User: How can a small helical binder grip a surface where greasy leucines and methionines lie among charged and polar side chains? The target is a bacterial Hpt domain-containing protein.

Target sequence: MTIDNLKAYGADTDTGLSRCVGNEALYLKLVKMMIEDKNFALLENAIIEGDLNSAFEIAHALKGTTGNLALTPLYDEICEIVEPLRRREDHYDYSSQYQMILTQLHRLSEFAGL

Starting binder: MSEIEELIERLRKLLRRLFRLIKENPDRTEYYKWLARFIEEVLEEIVELEEEGDESEEKIQLAKEFVENMEEEIDDIEEIVKEREESQ

Predicted structure:
């Protein structure tokens, strides 16, 4: 995993590094931990179970993690699921939006060499 | 108290708030622990800036933005937790 690989993915690495006060090793470590975050699987489980309260809290946590690291393509897809979850909308297609999130997570993992 | 010393104190207060969240919400601690680790690592960088006397205006501004972002984040988390507890 390199800063250049994350930039090629579409991450705003200048912002992410600034939030780590310029520490590249810290930034890369945190990105790896986020890619391996169990909350991605827990989000799917909450959606399948129809537990929108849990799904919202999990998605909000993922928004915070990905946003702090400036992982823009993944962050944007997570933002799309957070708003209907905040409103607890019953008719929103959460499974489709979760697949969009998973697509961006897989892209990120490929660019990171994981 | 200098500006950088004030920022350090604010981050330590945030860590205490996060540790309380971890203790009181045992089923949802993974994100709080990640965030605490993030704050601890950045706090170490800021403390080194103070110790070296490297308090350039740019570095202080970055530290200030980080502290403000984390305060907003933890405020949001606490609001969500409070709403959950009030949901009856």
């Amino acid at each position: 995993m390199t800063i250049d690989n994350l930039k090629a993915y579409g991450a705003d690495t200048d912002t992410g590094l600034s939030r780590c006060v310029g520490n590249e090793a810290l930034y890369l470590k945190l990105v790896k931990m986020m890619i391996e975050d169990k909350n991605f699987a827990l989000l799917e489980n909450a959606i399948i179970e129809g537990d929108l309260n849990s799904a919202f809290e999990i998605a909000h946590a993922l928004k915070g993690t990905t946003g702090n690291l400036a992982l823009t393509p993944l962050y944007d897809e997570i933002c799309e699921i957070v708003e209907p979850l905040r409103r607890r909308e019953d008719h929103y297609d959460y499974s489709s939006q979760y697949q969009m999130i998973l697509t961006q997570l897989h892209r990120l993992s490929e660019f990171a060499g994981l | 108290m200098s500006e950088i010393e004030e920022l350090i104190e604010r981050l330590r207060k945030l860590l205490r708030r996060l540790f309380r969240l971890i203790k009181e919400n045992p089923d949802r601690t993974e994100y709080y622990k990640w965030l605490a680790r993030f704050i601890e690592e950045v706090l170490e960088e800021i403390v080194e800036l103070e110790e070296e006397g490297d308090e350039s205006e740019e570095k202080i501004q970055l530290a200030k933005e980080f502290v403000e972002n984390m305060e907003e984040e933890i405020d949001d988390i606490e609001e969500i937790v409070k709403e959950r507890e009030e949901s009856q």

Reply: It has to cover the nonpolar patches without stranding polar groups away from water. All structures and binding outcomes here are computed, not measured. The binder initially engages through its second helix.

User: The first trial is E41I+L49F. Binder E41 touches target L26 and forms a salt bridge with K29, while binder L49 grazes target V21.

Reply: Predicted binding is unchanged, so the starting design remains the incumbent, the best so far. I41 keeps target L26 and F49 rests against V21. Added nonpolar contact may merely offset the lost bridge.

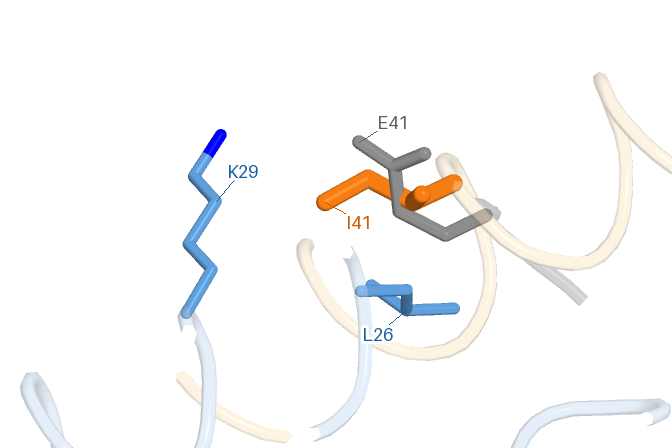
E41I beside target L26 and K29, with the old side chain gray, the new orange and target residues blue. Dashes in these pictures mark polar contacts in a single prediction; the description keeps to bonds found in a majority of the models.

User: What about E41M+V42M? Binder V42 only brushes target R19, C20, V21 and L26.

Reply: Predicted binding stays level. M41 lies against target L26 and K29, and M42 reaches C20, V21 and L26. There seems to be room for methionine, but no net reward.

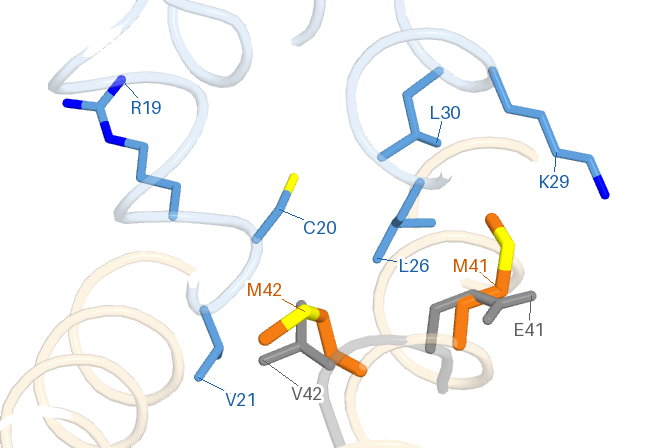
V42M and E41M near target C20, V21, L26 and K29.

User: And E30P+R84H? Binder E30 skims target K38, and binder R84 has no steady partner.

Reply: The pair is predicted to leave binding unaltered. P30 grazes target N39 and H84 finds nothing lasting, suggesting both are peripheral in this pose.

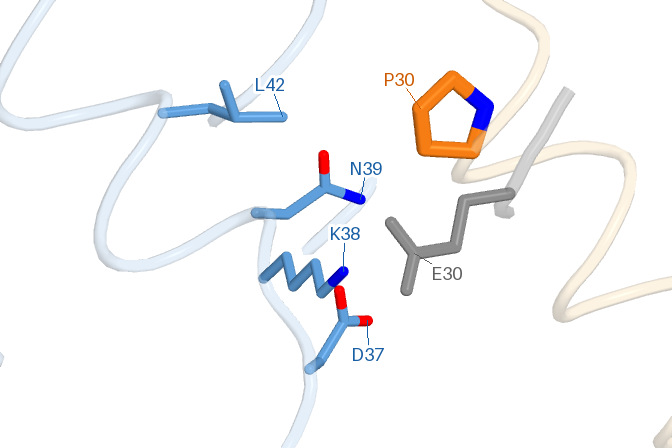
E30P near target K38 and N39.

User: In R28F+F38R, binder R28 forms a salt bridge with target E57, and binder F38 lies against target L30 and N68.

Reply: This is predicted to destabilize the complex severely. No reliable arrangement emerges, so new contacts cannot be read. Putting a charge against leucine is plausibly costly, though the lost bridge could contribute.

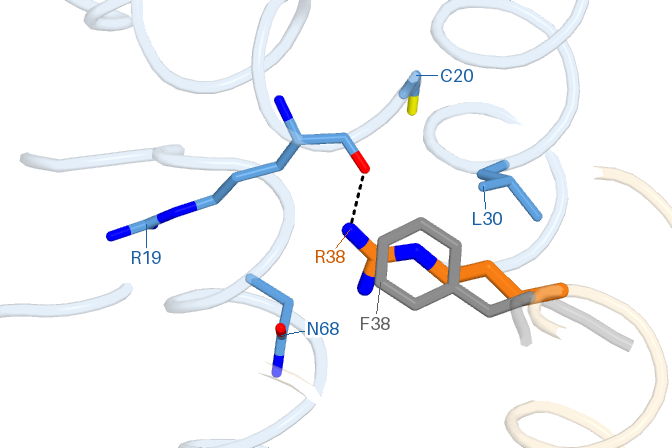
F38R with target R19, C20, L30 and N68.

User: How does L35V+V42A fare? Binder L35 just reaches target N68, and V42 has its light contacts around target V21.

Reply: Predicted binding is about the same. V35 loses touch, while A42 still brushes target V21 and L26. Neither original side chain appears to bear much load.

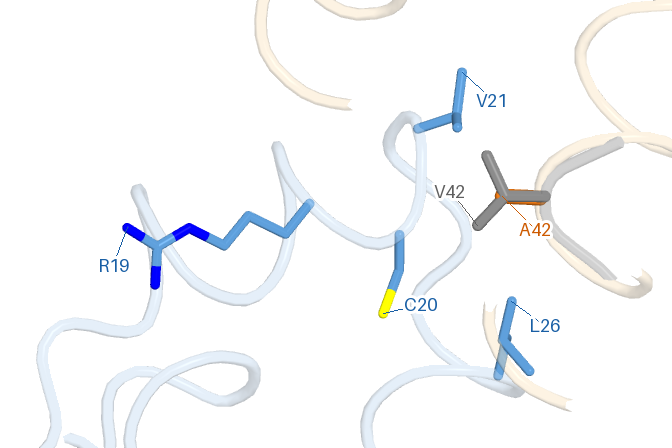
V42A near target V21 and L26.

User: L62F+I80L moves to the binder's third helix, where L62 grazes target S18 and I80 grazes H60.

Reply: No real shift in binding is predicted. F62 settles against target S18 and V21, while L80 has no steady partner. Extra bulk at this edge apparently adds little.

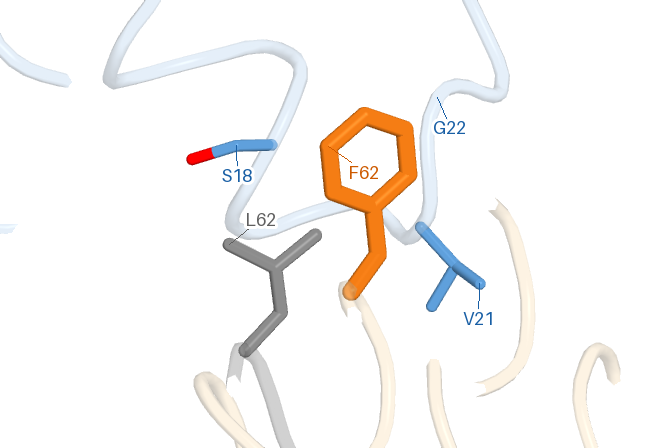
L62F beside target S18 and V21.

User: What of E41L+E45V? Binder E41 has its contacts with target L26 and K29, and binder E45 hydrogen-bonds to target N23.

Reply: This is predicted to boost binding, and it becomes the incumbent. L41 meets target L26 and V45 sits against N23. Nonpolar side chains may suit this patch because they shed water more cheaply than carboxylates. Yet I41 and M41 brought no gain in their pairs, so removing the charge at 41 is probably not the whole explanation.

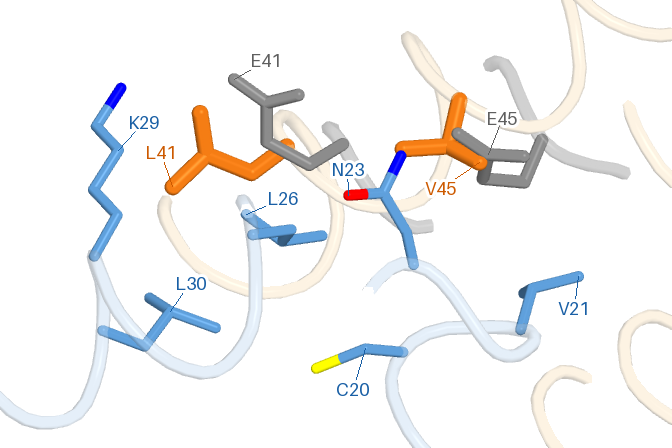
E45V and E41L near target N23, L26 and K29.

User: On that incumbent comes R28Q+W34F. Binder R28 contacts target E57, and binder W34 covers target T65, N68 and L69.

Reply: Predicted binding holds steady, so neither change is kept. Q28 hardly reaches target E57, and F34 retains T65 and N68. The smaller ring seems adequate here, although opposing effects could cancel.

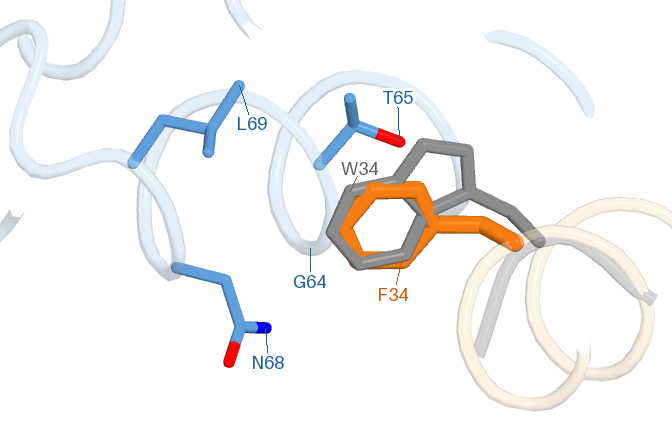
W34F with target T65, N68 and L69.

User: And I46F+K59I? Binder I46 rests on target V21, which binder K59 lightly touches.

Reply: Predicted binding is sharply reduced. F46 still rests on target V21 and I59 still grazes it, so the contacts do not explain the loss.

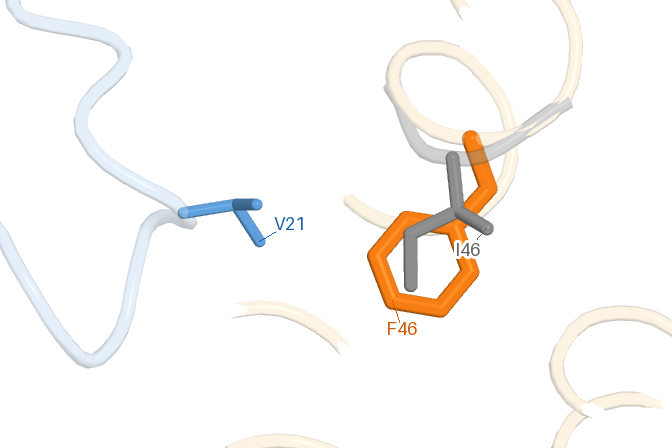
I46F beside target V21.

User: Next is R37E+V42T. Binder R37 sits near the like charge of target K29, and V42 skims target R19, V21 and L26.

Reply: The complex is predicted to be about as stable as before. E37 forms a salt bridge with target K29 and touches M33, while T42 brushes V21 and L26. Water may screen these charges enough that pairing them earns little.

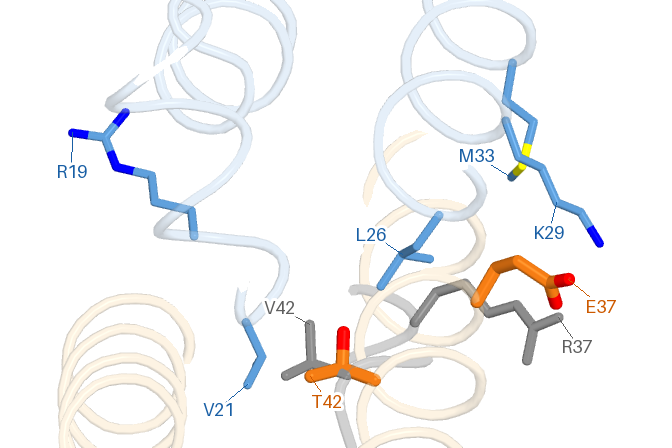
V42T and R37E near target V21, L26, K29 and M33.

User: What does W34F+R84H do? Binder W34 covers target T65, N68 and L69, while R84 has no lasting contact.

Reply: It is predicted to stabilize the complex greatly and becomes the incumbent. The pose shifts: F34 nestles among target L30, M33, M34, T65 and L69, and H84 meets target N53. Binder E30 gains target K38 and a backbone hydrogen bond to N39, while binder Y31 leaves target A61, G64 and N68.

The compact ring probably fits this greasy pocket better than tryptophan. However, each change appeared earlier in another pair without benefit, so neither earns sole credit.

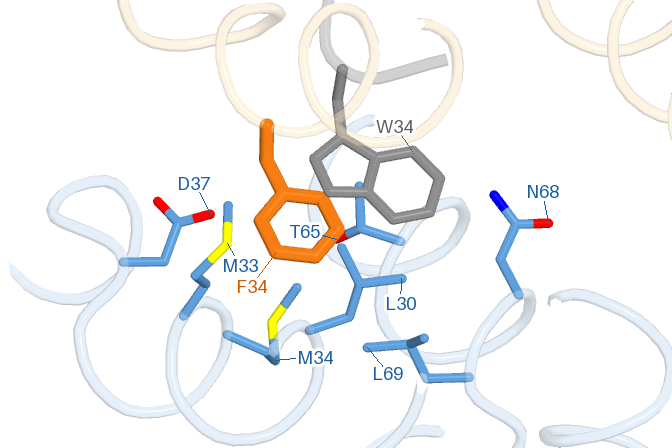
W34F among target L30, M33, M34, T65 and L69.

User: From there, F38Y+E57A? Binder F38 contacts target L30 and N68, and the binder's own E57 has no steady target partner.

Reply: A large drop in binding is predicted. Y38 keeps both contacts and hydrogen-bonds to the backbone of target R19, while A57 remains unengaged. Binder E30 loses target K38 and N39, and Y31 regains its earlier partners. The hydroxyl may pull the binder out of position, though an indirect effect of E57A is possible.

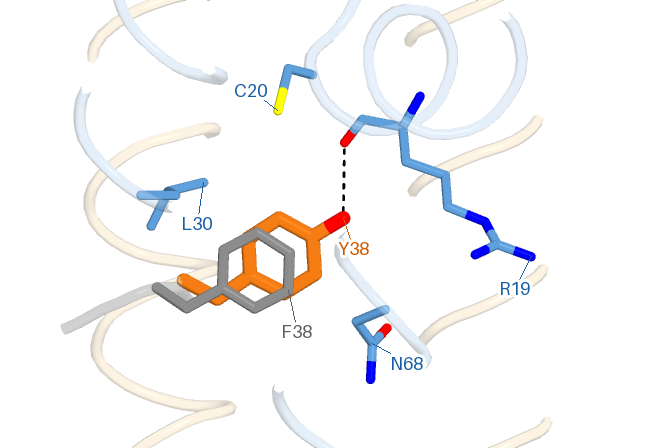
F38Y with target R19, L30 and N68.

User: Consider R37T+L41Q. Binder R37 now leans on target M33, still near K29, and L41 touches target L26.

Reply: These changes are predicted to diminish binding greatly. T37 scarcely reaches target M33, and Q41 keeps L26 while hydrogen-bonding to K29. The pose shifts, and binder E30 again loses its contacts. One hydrogen bond probably cannot replace the nonpolar cover from leucine and arginine's long stem.

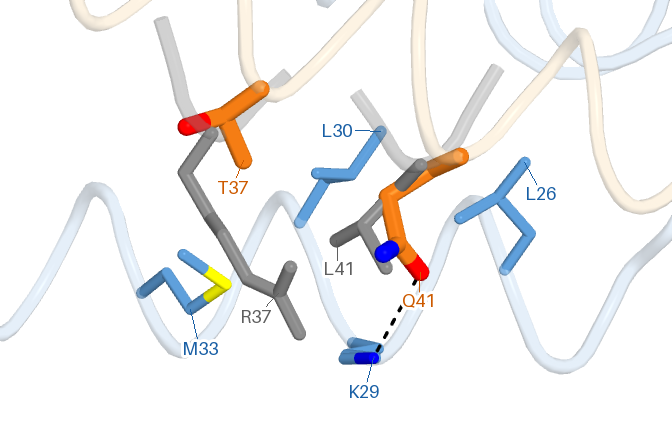
L41Q and R37T near target L26, K29 and M33.

User: What about E30P+N69R? Binder E30 touches target K38 and L42, lies near the like-charged D37 and makes a backbone hydrogen bond with N39. Binder N69 grazes target R19.

Reply: Predicted binding is essentially unchanged, and the incumbent stays. P30 retains target L42 and the backbone bond, suggesting the carboxylate is dispensable. R69 hydrogen-bonds to target N68 but presses against the positive R19, effects that may cancel.

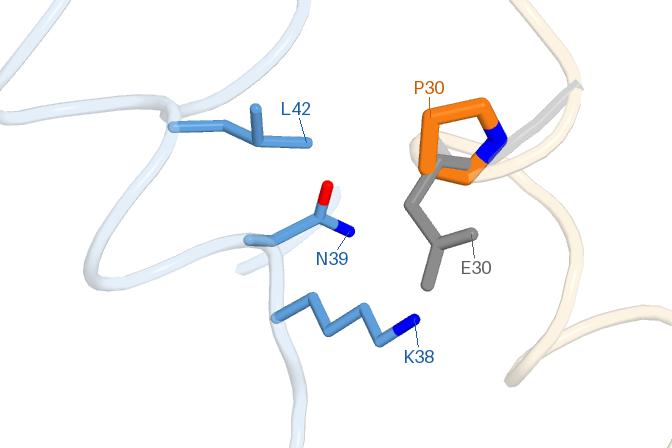
E30P beside target K38, N39 and L42.

User: And R28H+F34Y? Binder R28 has its salt bridge with target E57, and F34 fills the pocket around target M33 and L69.

Reply: Predicted binding falls steeply. H28 touches target E57 without the bridge, and Y34 keeps only T65. A hydroxyl is probably unwelcome in that nonpolar pocket, although the lost bridge may also matter.

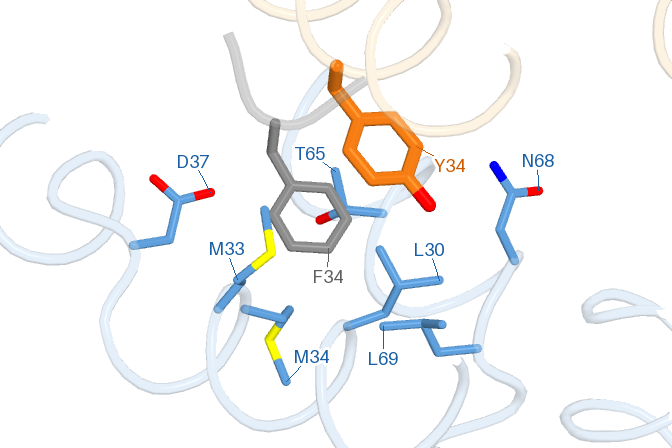
F34Y with target L30, M33, M34, T65 and L69.

User: How about E30D+F34I? Binder E30 adjoins target K38, N39 and L42, and F34 occupies the same pocket.

Reply: The pair is predicted to destabilize the complex substantially. D30 only brushes target N39, and I34 skims D37, N39 and T65. Binder Y31 also loses target N39, E57 and I58. Branched isoleucine seems unable to stand in for a flat ring, though the shorter aspartate may share the blame.

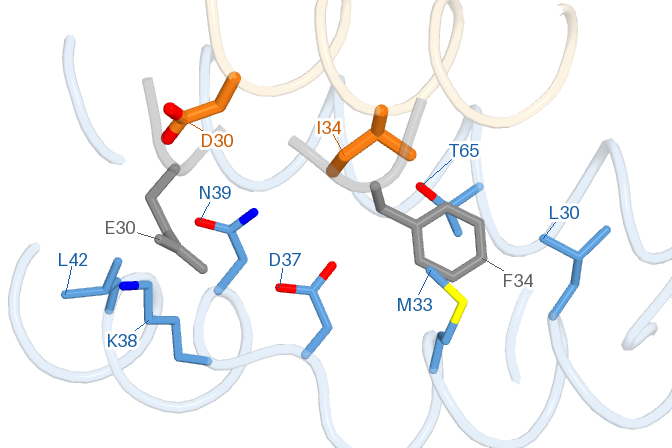
F34I and E30D near target D37, N39 and T65.

User: Which design is best overall, and what does this target want?

Reply: The best carries W34F+E41L+E45V+R84H, with a confidently modelled interface and predicted binding greatly improved over the start.

Final binder: MSEIEELIERLRKLLRRLFRLIKENPDRTEYYKFLARFIELVLEVIVELEEEGDESEEKIQLAKEFVENMEEEIDDIEEIVKEHEESQ

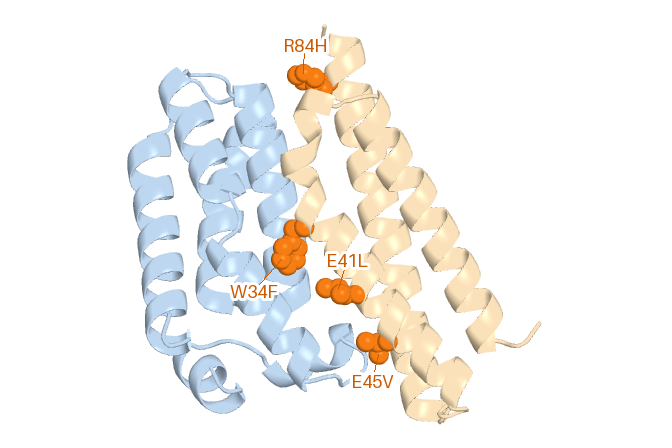
The final complex, with the target pale blue, the binder pale orange and changed side chains as orange spheres.

The predictions favor a nonpolar stripe along the binder's second helix: phenylalanine at 34 among target L30, M33, M34, T65 and L69, phenylalanine at 38 against L30 and N68, leucine at 41 on L26, valine at 45 by N23, and isoleucine at 46 on V21.

Around it, the favored pose has binder R28 paired with target E57, R37 on M33, H84 at N53, and the backbone at binder positions 30 and 31 bonded to target N39. Binder position 42 tolerated varied side chains in the earlier pose.

Since changes came in pairs, the cautions are inferences: avoid tyrosine or isoleucine at 34, tyrosine or arginine at 38, and the combinations R37T+L41Q and I46F+K59I. Close nonpolar fit appears to count for more here than an extra hydrogen bond or salt bridge.